Reading substitutions in a nanobody against a Salinibacter response regulator

The surface this nanobody covers is a patch of helices and adjoining loops on a Salinibacter response regulator with a CheY-like receiver domain. Leucines and a phenylalanine give the patch a nonpolar part, while glutamates, an aspartate, an arginine and a histidine supply charged and polar partners.

Target sequence: MAHLKGKLQNAMQTESTSGDSAGQPALPSILFVEDDRETQFLIKEMMEGTCEVVSAGSAEEALEVLSKRFGGEPPDLFLMDIRLPGSRSGAELLHLLQDFGLAEEVPAVALTTYAGPGDREALLEEGFDEYVSKPFSREELSRAIDQVLSGASPARE

Starting nanobody: DVQLVESGGGLVQAGGSLRLSCAASGFTESDLDMYWGRQAPGKGREWVSFILYTGGYTAYASSVKGRFTISRDNAKNTLYLQMNNLKPEDTALYYCAKLSFVNVQRVHSWGQGTQVTVSS

Computed backbone of the complex, before any changes:
Amino acid sequence: MAHLKGKLQNAMQTESTSGDSAGQPALPSILFVEDDRETQFLIKEMMEGTCEVVSAGSAEEALEVLSKRFGGEPPDLFLMDIRLPGSRSGAELLHLLQDFGLAEEVPAVALTTYAGPGDREALLEEGFDEYVSKPFSREELSRAIDQVLSGASPARE
Amino acid sequence: DVQLVESGGGLVQAGGSLRLSCAASGFTESDLDMYWGRQAPGKGREWVSFILYTGGYTAYASSVKGRFTISRDNAKNTLYLQMNNLKPEDTALYYCAKLSFVNVQRVHSWGQGTQVTVSS
Repeated sequence: MAHLKGKLQNAMQTESTSGDSAGQPALPSILFVEDDRETQFLIKEMMEGTCEVVSAGSAEEALEVLSKRFGGEPPDLFLMDIRLPGSRSGAELLHLLQDFGLAEEVPAVALTTYAGPGDREALLEEGFDEYVSKPFSREELSRAIDQVLSGASPARE
Repeated sequence: DVQLVESGGGLVQAGGSLRLSCAASGFTESDLDMYWGRQAPGKGREWVSFILYTGGYTAYASSVKGRFTISRDNAKNTLYLQMNNLKPEDTALYYCAKLSFVNVQRVHSWGQGTQVTVSS
């Protein structure tokens, strides 16, 4: 985590100076793992103009998208619904990503229906950096994303 | 009950090649994520290469990337590791492993291993 925070801090510093260049700055990329198409659409609309959102409907599809779409360069962030259909939950997907170096040091935000105090600790133990409870506002989602991408968030990590 | 049997190890000179095989049985094929790991003398286990049960995703440890290729033949329930341009530091017991999850908890199953020895 320490070296990931250093990378994110350097990226944020680079990103803050990107407006000095002639080109348009690239938006941060999110791989959003969610089986519900209505929620996929909602998140994409909420993040329009702020982040590039690529969606996957299962853990298996997420790995294929990671390989094909991102091609050796990971997304800036994972947003994962904890409850996914199929063989792998969002937490199990995160474990695969971490165990086999598939997207080392990429921050992960859990999207969940319930997030009491015990739930937060369980999510952190599984490797998530932050969570967002459903239902959520655009501001809540944006704050969580900004917090993990900045690494210098006013809230402690 | 999953059984994993490795073969194809041996003694080879640096720069040479070996192909490892792992025969897997006692499972349903549809959700068997598999990987190769290795353990050098006096060192801990490290993963080498991973393949998703669909075959649609593979990954490699940085020390073997570009030299090793993982593949699977689901009709034969067999996992392969093609090892090229071998180095003395690749000397290890190579084992085939299955990764599964019980309520998000990792469960690893692995075979007895096959010895690879690379002479300098």

Residues are numbered sequentially along each chain, not by an antibody scheme. At the start, the binder's CDR2 lies along target Glu60, Leu63 and Ser67, and its CDR3 meets target Glu92, His95 and Asp99. Binder Tyr35, Trp47, Phe50 and Leu99 gather around target Phe100.

Each trial makes substitutions in the best binder so far, called the reference, and is compared with it. All structures and binding effects here are computed estimates, which only experiments could confirm.

Trial 1 makes T54Y in CDR2, where the threonine only grazes target Glu64. Predicted affinity is lower, and the starting design remains the reference. The variant cannot be placed reliably on the target, so the cause is uncertain, though a large ring may be hard to accommodate here.

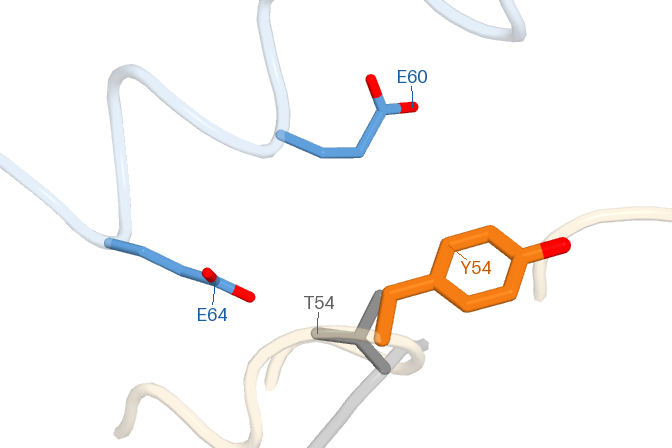
T54Y is laid onto the earlier design's pose near target Glu60 and Glu64, with the old side chain gray, the new one orange and target residues blue. The close-ups each come from a single predicted structure, whose polar contacts are dashed; a bond that most other predictions lack is treated as absent in the text.

Trial 2 combines E29L+Y57F. Binder Glu29 in CDR1 has no consistent partner on the target, while Tyr57 in CDR2 rests against target Leu63, Ser67 and Leu102. The result is a large predicted gain, and this variant becomes the reference. Leu29 likewise makes no lasting contact, and Phe57 keeps the tyrosine's partners. A ring without a hydroxyl may suit the leucines better, but the trial cannot divide the credit between the substitutions.

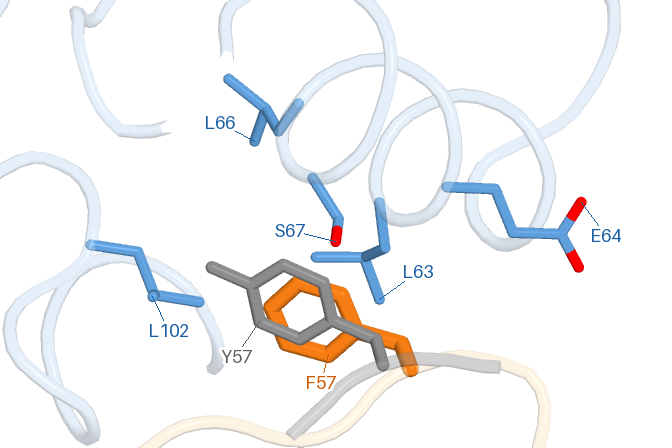
Y57F is shown with target Leu63, Glu64, Leu66, Ser67 and Leu102.

Trial 3 tests D33F+G56T. In CDR1, Asp33 forms a salt bridge with target Arg88, and in CDR2, Gly56 just brushes target Glu64. Computed binding goes down sharply, and neither substitution is kept. No dependable model of the complex emerges. Losing the charge pair is a plausible cause, although replacing a flexible glycine could also strain its loop.

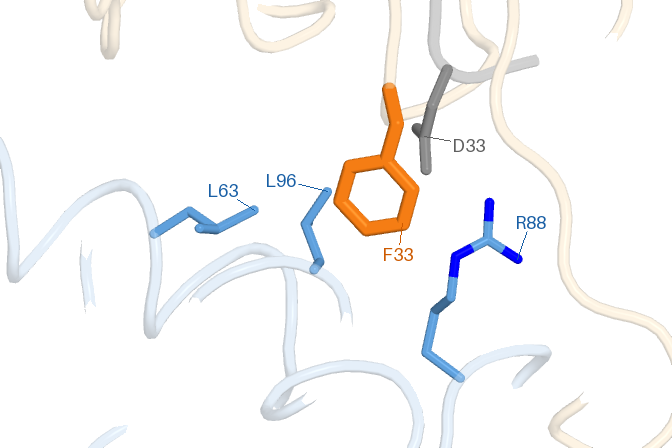
D33F appears with target Leu63, Arg88 and Leu96.

Trial 4 moves to CDR3 with F101Y+H108N. Binder Phe101 lies against target Arg88, Glu92, His95 and Leu96, whereas binder His108 hardly reaches target Asp99. The pair is predicted to be damaging and is set aside. Tyr101 retains only Glu92 of those partners and hydrogen bonds to target Asp99, while Asn108 has no regular contact. Binder Tyr53 also lets go of target Arg88, and binder Arg106 of target His95. The added hydroxyl may pull the ring out of its seat, though its effect is not isolated.

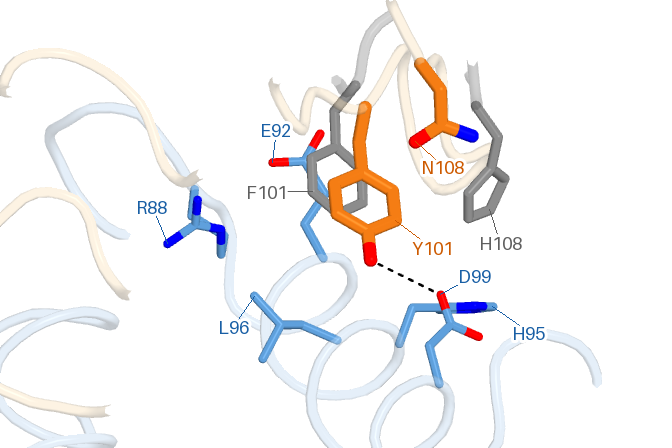
F101Y+H108N is shown with target Arg88, Glu92, His95, Leu96 and Asp99.

Trial 5 makes S100T at a CDR3 serine with no persistent target contact. The substitution is predicted to be tolerated, with no clear change, so the reference keeps serine. Threonine also finds no partner, which probably explains why its extra methyl group matters little.

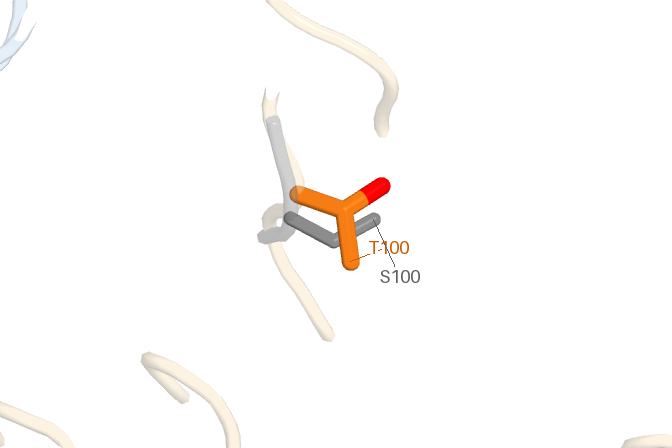
S100T is shown with no target residue close enough to draw.

Trial 6 makes D33W, replacing the aspartate that pairs with target Arg88. Predicted affinity is far lower, and Asp33 stays. The variant has no trustworthy bound arrangement, but here the loss belongs to a single substitution. Both aromatic replacements remove a negative charge and add bulk, and either change could be responsible.

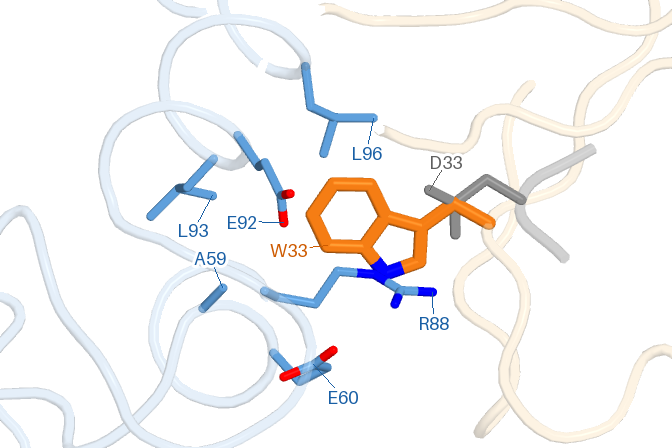
D33W is drawn with nearby target residues including Glu60, Arg88, Glu92 and Leu96.

Trial 7 pairs F57V+R106T. Binder Phe57 covers target Leu63, Ser67 and Leu102. Arg106 in CDR3 lies along target His95 and Asp99, with a hydrogen bond to the first and a salt bridge to the second. A predicted loss follows, leaving the reference unchanged. The binder shifts, Val57 meets target Glu64 instead, and Thr106 keeps both neighbors but offers Asp99 a hydrogen bond in place of the salt bridge. Other CDR3 contacts are both made and broken. Reduced nonpolar coverage and the missing charge may each contribute.

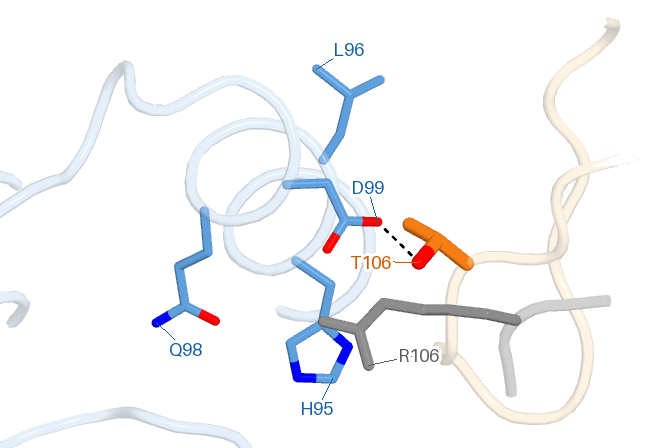
R106T is shown beside target His95, Leu96, Gln98 and Asp99.

Trial 8 tests L52M+R106K. Leu52 in CDR2 touches target Glu60 and Leu63, and binder Arg106 engages target His95 and Asp99. Computed binding goes down, so the pair is dropped. Met52 keeps its neighbors and adds target Glu64, while Lys106 preserves the salt bridge but loses His95. Arginine's broad, flat tip may provide something that charge alone does not, although the more flexible methionine could also carry a cost.

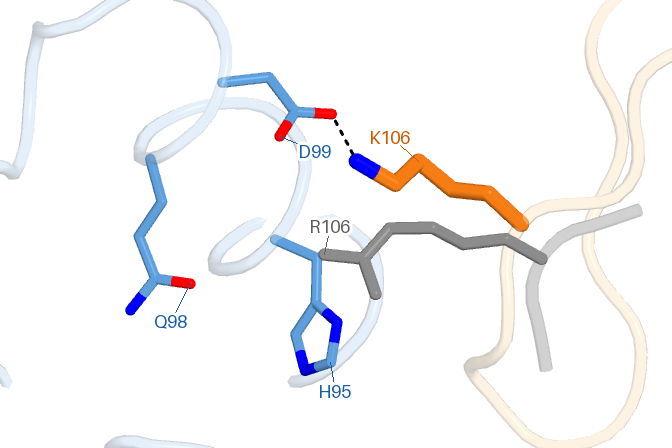
R106K appears with target His95, Gln98 and Asp99.

Trial 9 makes Y53R in CDR2. The tyrosine hydrogen bonds to target Glu60 and leans against both it and target Arg88. This substitution is predicted to be damaging and is not kept. Arg53 forms a salt bridge with target Glu92 but also sits near the positive Arg88. The binder moves, gaining some contacts while losing others, including that of its Phe57 with target Leu102. Repulsion and displacement probably outweigh the new charge pair.

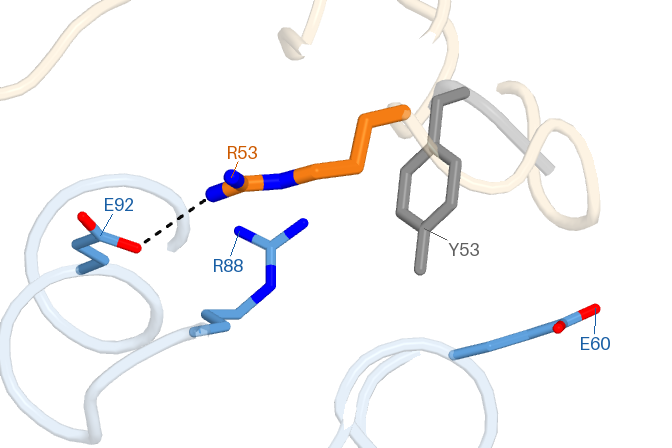
Y53R is shown among target Glu60, Arg88 and Glu92.

Trial 10 makes L32A at a CDR1 leucine with no sustained target contact. Predicted affinity is higher, and Ala32 joins the reference. The alanine has no regular partner either, so contacts do not explain the gain. An indirect effect on the loop that carries binder Asp33 is one possibility.

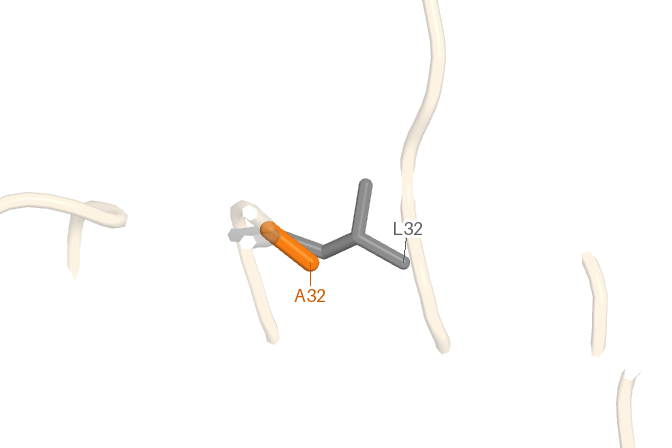
L32A is shown with no target residue within drawing distance.

Trial 11 makes L99Y in CDR3, where the leucine rests against target Phe100. Computed binding goes up, and the substitution is carried forward. Binder Tyr99 still meets Phe100, extends to target Leu96 and Asp99, and hydrogen bonds to Asp99 and the Leu96 backbone. Nearby, binder Val104 gains a backbone hydrogen bond with target Glu92, while binder Phe101 gives up Leu96. Tyrosine seems to suit this spot because its ring preserves nonpolar contact while its hydroxyl reaches polar partners.

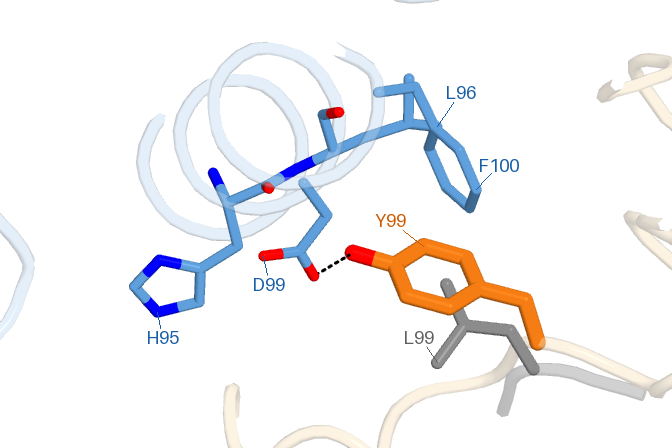
L99Y is drawn with target His95, Leu96, Asp99 and Phe100.

Trial 12 makes D31S in CDR1. This aspartate touches target Ser87 in the starting design but has no stable partner in the current reference. Predicted affinity is essentially unchanged, and Asp31 remains. Serine is equally unengaged, suggesting that the charge here contributes little.

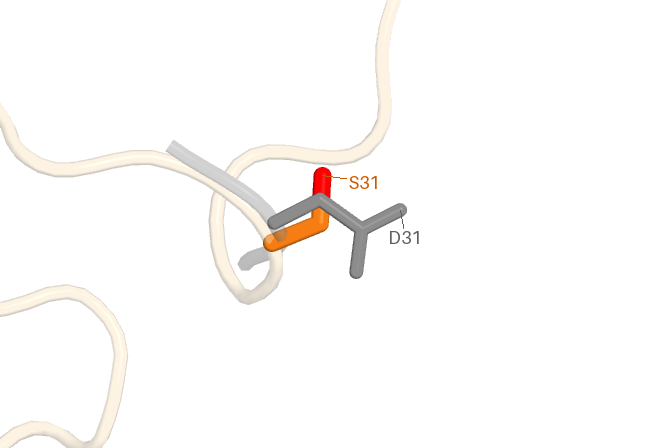
D31S is shown without target residues, none being near enough to draw.

Trial 13 combines L52M+Y99L. Binder Leu52 contacts target Glu60 and Leu63, and binder Tyr99 spans target Leu96, Asp99 and Phe100. The outcome is a predicted loss, and the reference stands. Met52 keeps the same partners, but Leu99 reaches only Phe100. Binder Phe101 regains target Leu96, while binder Val104 loses its hydrogen bond to target Glu92 and its contact with target Glu126. This largely reverses trial 11 and supports a role for the tyrosine's hydrogen bonds, though methionine may share responsibility.

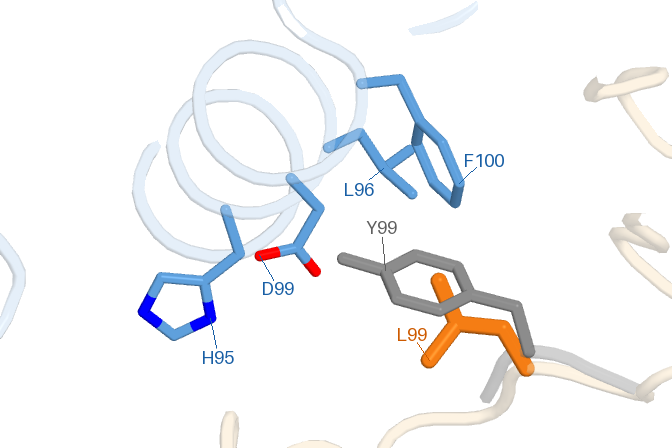
Y99L is drawn with target His95, Leu96, Asp99 and Phe100.

Trial 14 tests F57I+V104N. Binder Phe57 sits against target Leu63, Ser67 and Leu102. Val104 in CDR3 touches target Glu92 and Glu126 and makes backbone hydrogen bonds with target Glu92 and His95. Predicted affinity is lower, and both original residues stay. Ile57 misses Leu63, and Asn104 trades the valine's contacts for a hydrogen bond to target Ser89, with further gains and losses elsewhere. Either a poorer fit at position 57 or a disturbed CDR3 backbone could account for the result.

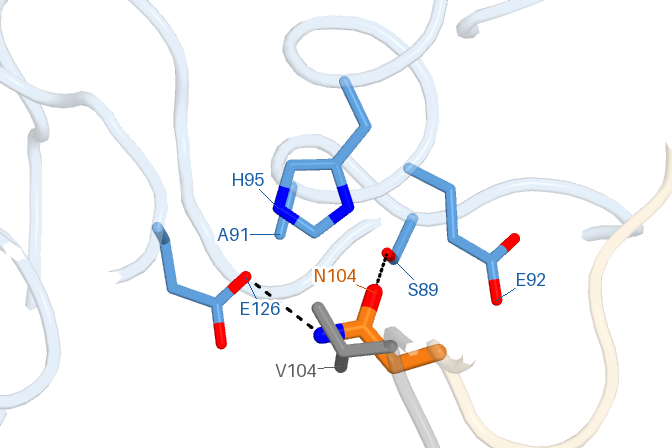
V104N appears with target Ser89, Ala91, Glu92, His95 and Glu126.

Trial 15 pairs F50K+F101Y. Phe50 in CDR2 lies against target Leu96 and Phe100, and binder Phe101 against target Arg88, Glu92 and His95. The combination is predicted to be severely damaging and is discarded. Its placement is too uncertain for new contacts to be read. Burying a lysine against nonpolar residues would probably be costly, but the tyrosine may contribute too.

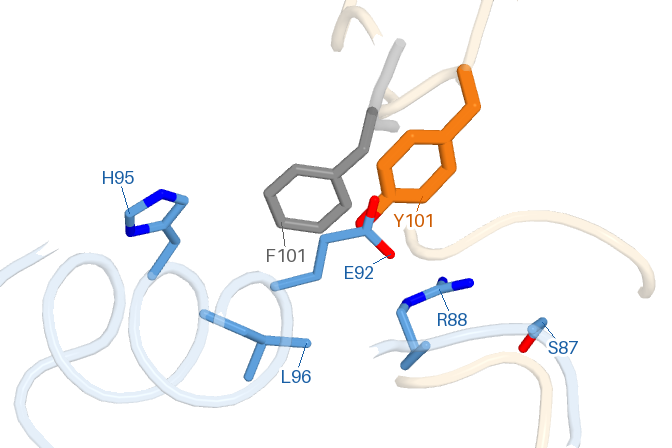
F101Y is laid onto the earlier design's pose beside target Ser87, Arg88, Glu92, His95 and Leu96.

Trial 16 makes F57S, replacing the ring that covers target Leu63, Ser67 and Leu102. Computed binding goes down steeply, and Phe57 is retained. Serine makes only glancing contact with target Leu63 and Glu64, and a new hydrogen bond from binder Trp47 to the backbone of target Asp99 does not compensate. The position appears to need a broad nonpolar side chain, consistent with the milder losses in the pairs containing valine or isoleucine.

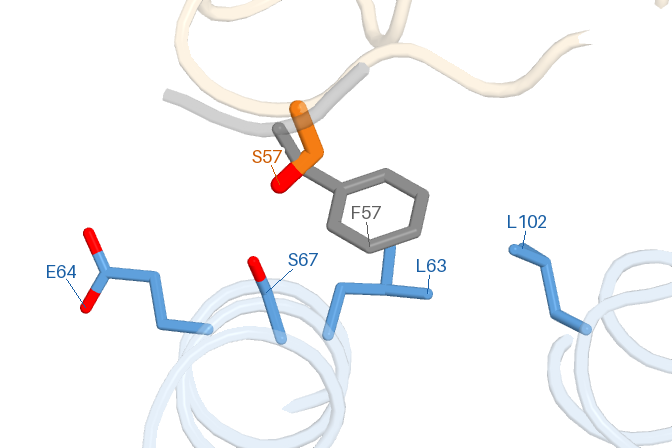
F57S is shown with target Leu63, Glu64, Ser67 and Leu102.

Trial 17 combines Y53H+F101Y. Binder Tyr53 touches and hydrogen bonds to target Glu60, while binder Phe101 meets target Arg88, Glu92 and His95. There is a predicted loss, so the reference holds. His53 stays against Glu60 without the hydrogen bond. Tyr101 leaves Arg88 and bonds to the backbone of target Glu92 and Leu96, while the backbone hydrogen bonds involving binder Tyr99 and Val104 disappear. The new bonds may simply displace existing ones, though the two substitutions cannot be separated.

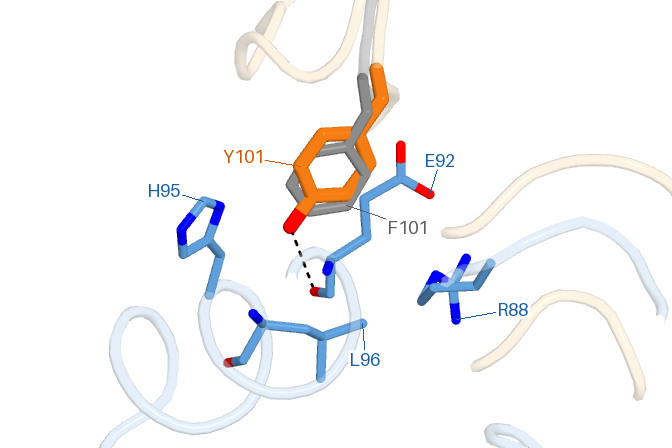
F101Y appears with target Arg88, Glu92, His95 and Leu96.

The best design of the series carries E29L+L32A+Y57F+L99Y. Its predicted affinity is far higher than that of the start, and its interface is modelled with confidence.

Final nanobody: DVQLVESGGGLVQAGGSLRLSCAASGFTLSDADMYWGRQAPGKGREWVSFILYTGGFTAYASSVKGRFTISRDNAKNTLYLQMNNLKPEDTALYYCAKYSFVNVQRVHSWGQGTQVTVSS

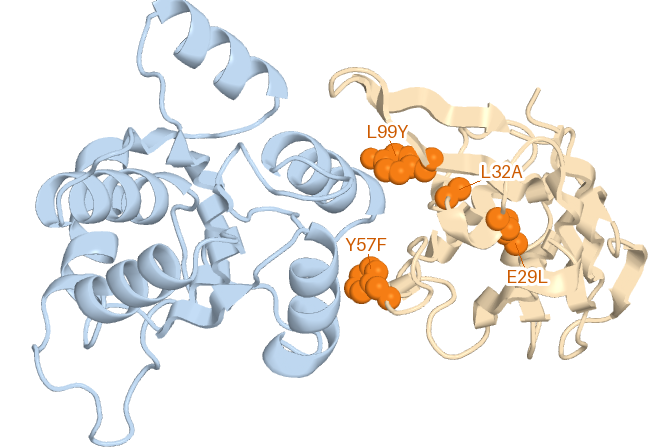
The whole final complex is shown with the target pale blue, the binder pale orange and the side chains that differ from the start as orange spheres.

Against this target, the predictions favor aromatic coverage of the nonpolar surface. Binder Phe57 covers target Leu63 and Leu102, while binder Tyr35, Trp47, Phe50 and Tyr99 surround target Phe100, with Tyr99 adding hydrogen bonds that leucine cannot make. They also favor matched polar partners: binder Asp33 for target Arg88, and binder Tyr53 for target Glu60. Keeping Phe50, Leu52, Phe101, Val104 and Arg106 in the binder is supported too, though only by paired substitutions, and Tyr35 and Trp47 are untested. Away from direct contact, alanine is preferred to leucine at binder position 32, and the separate value of Leu29 is unknown.

The predictions argue against bulky aromatics at binder positions 33 and 54, a small polar residue at 57, and a positive charge at 53 beside target Arg88. Lysine at 50 and tyrosine at 101 also warrant caution, since every variant containing either has lower predicted affinity. On this surface, a new hydrogen bond or salt bridge seems to help only when the surrounding contacts largely survive it.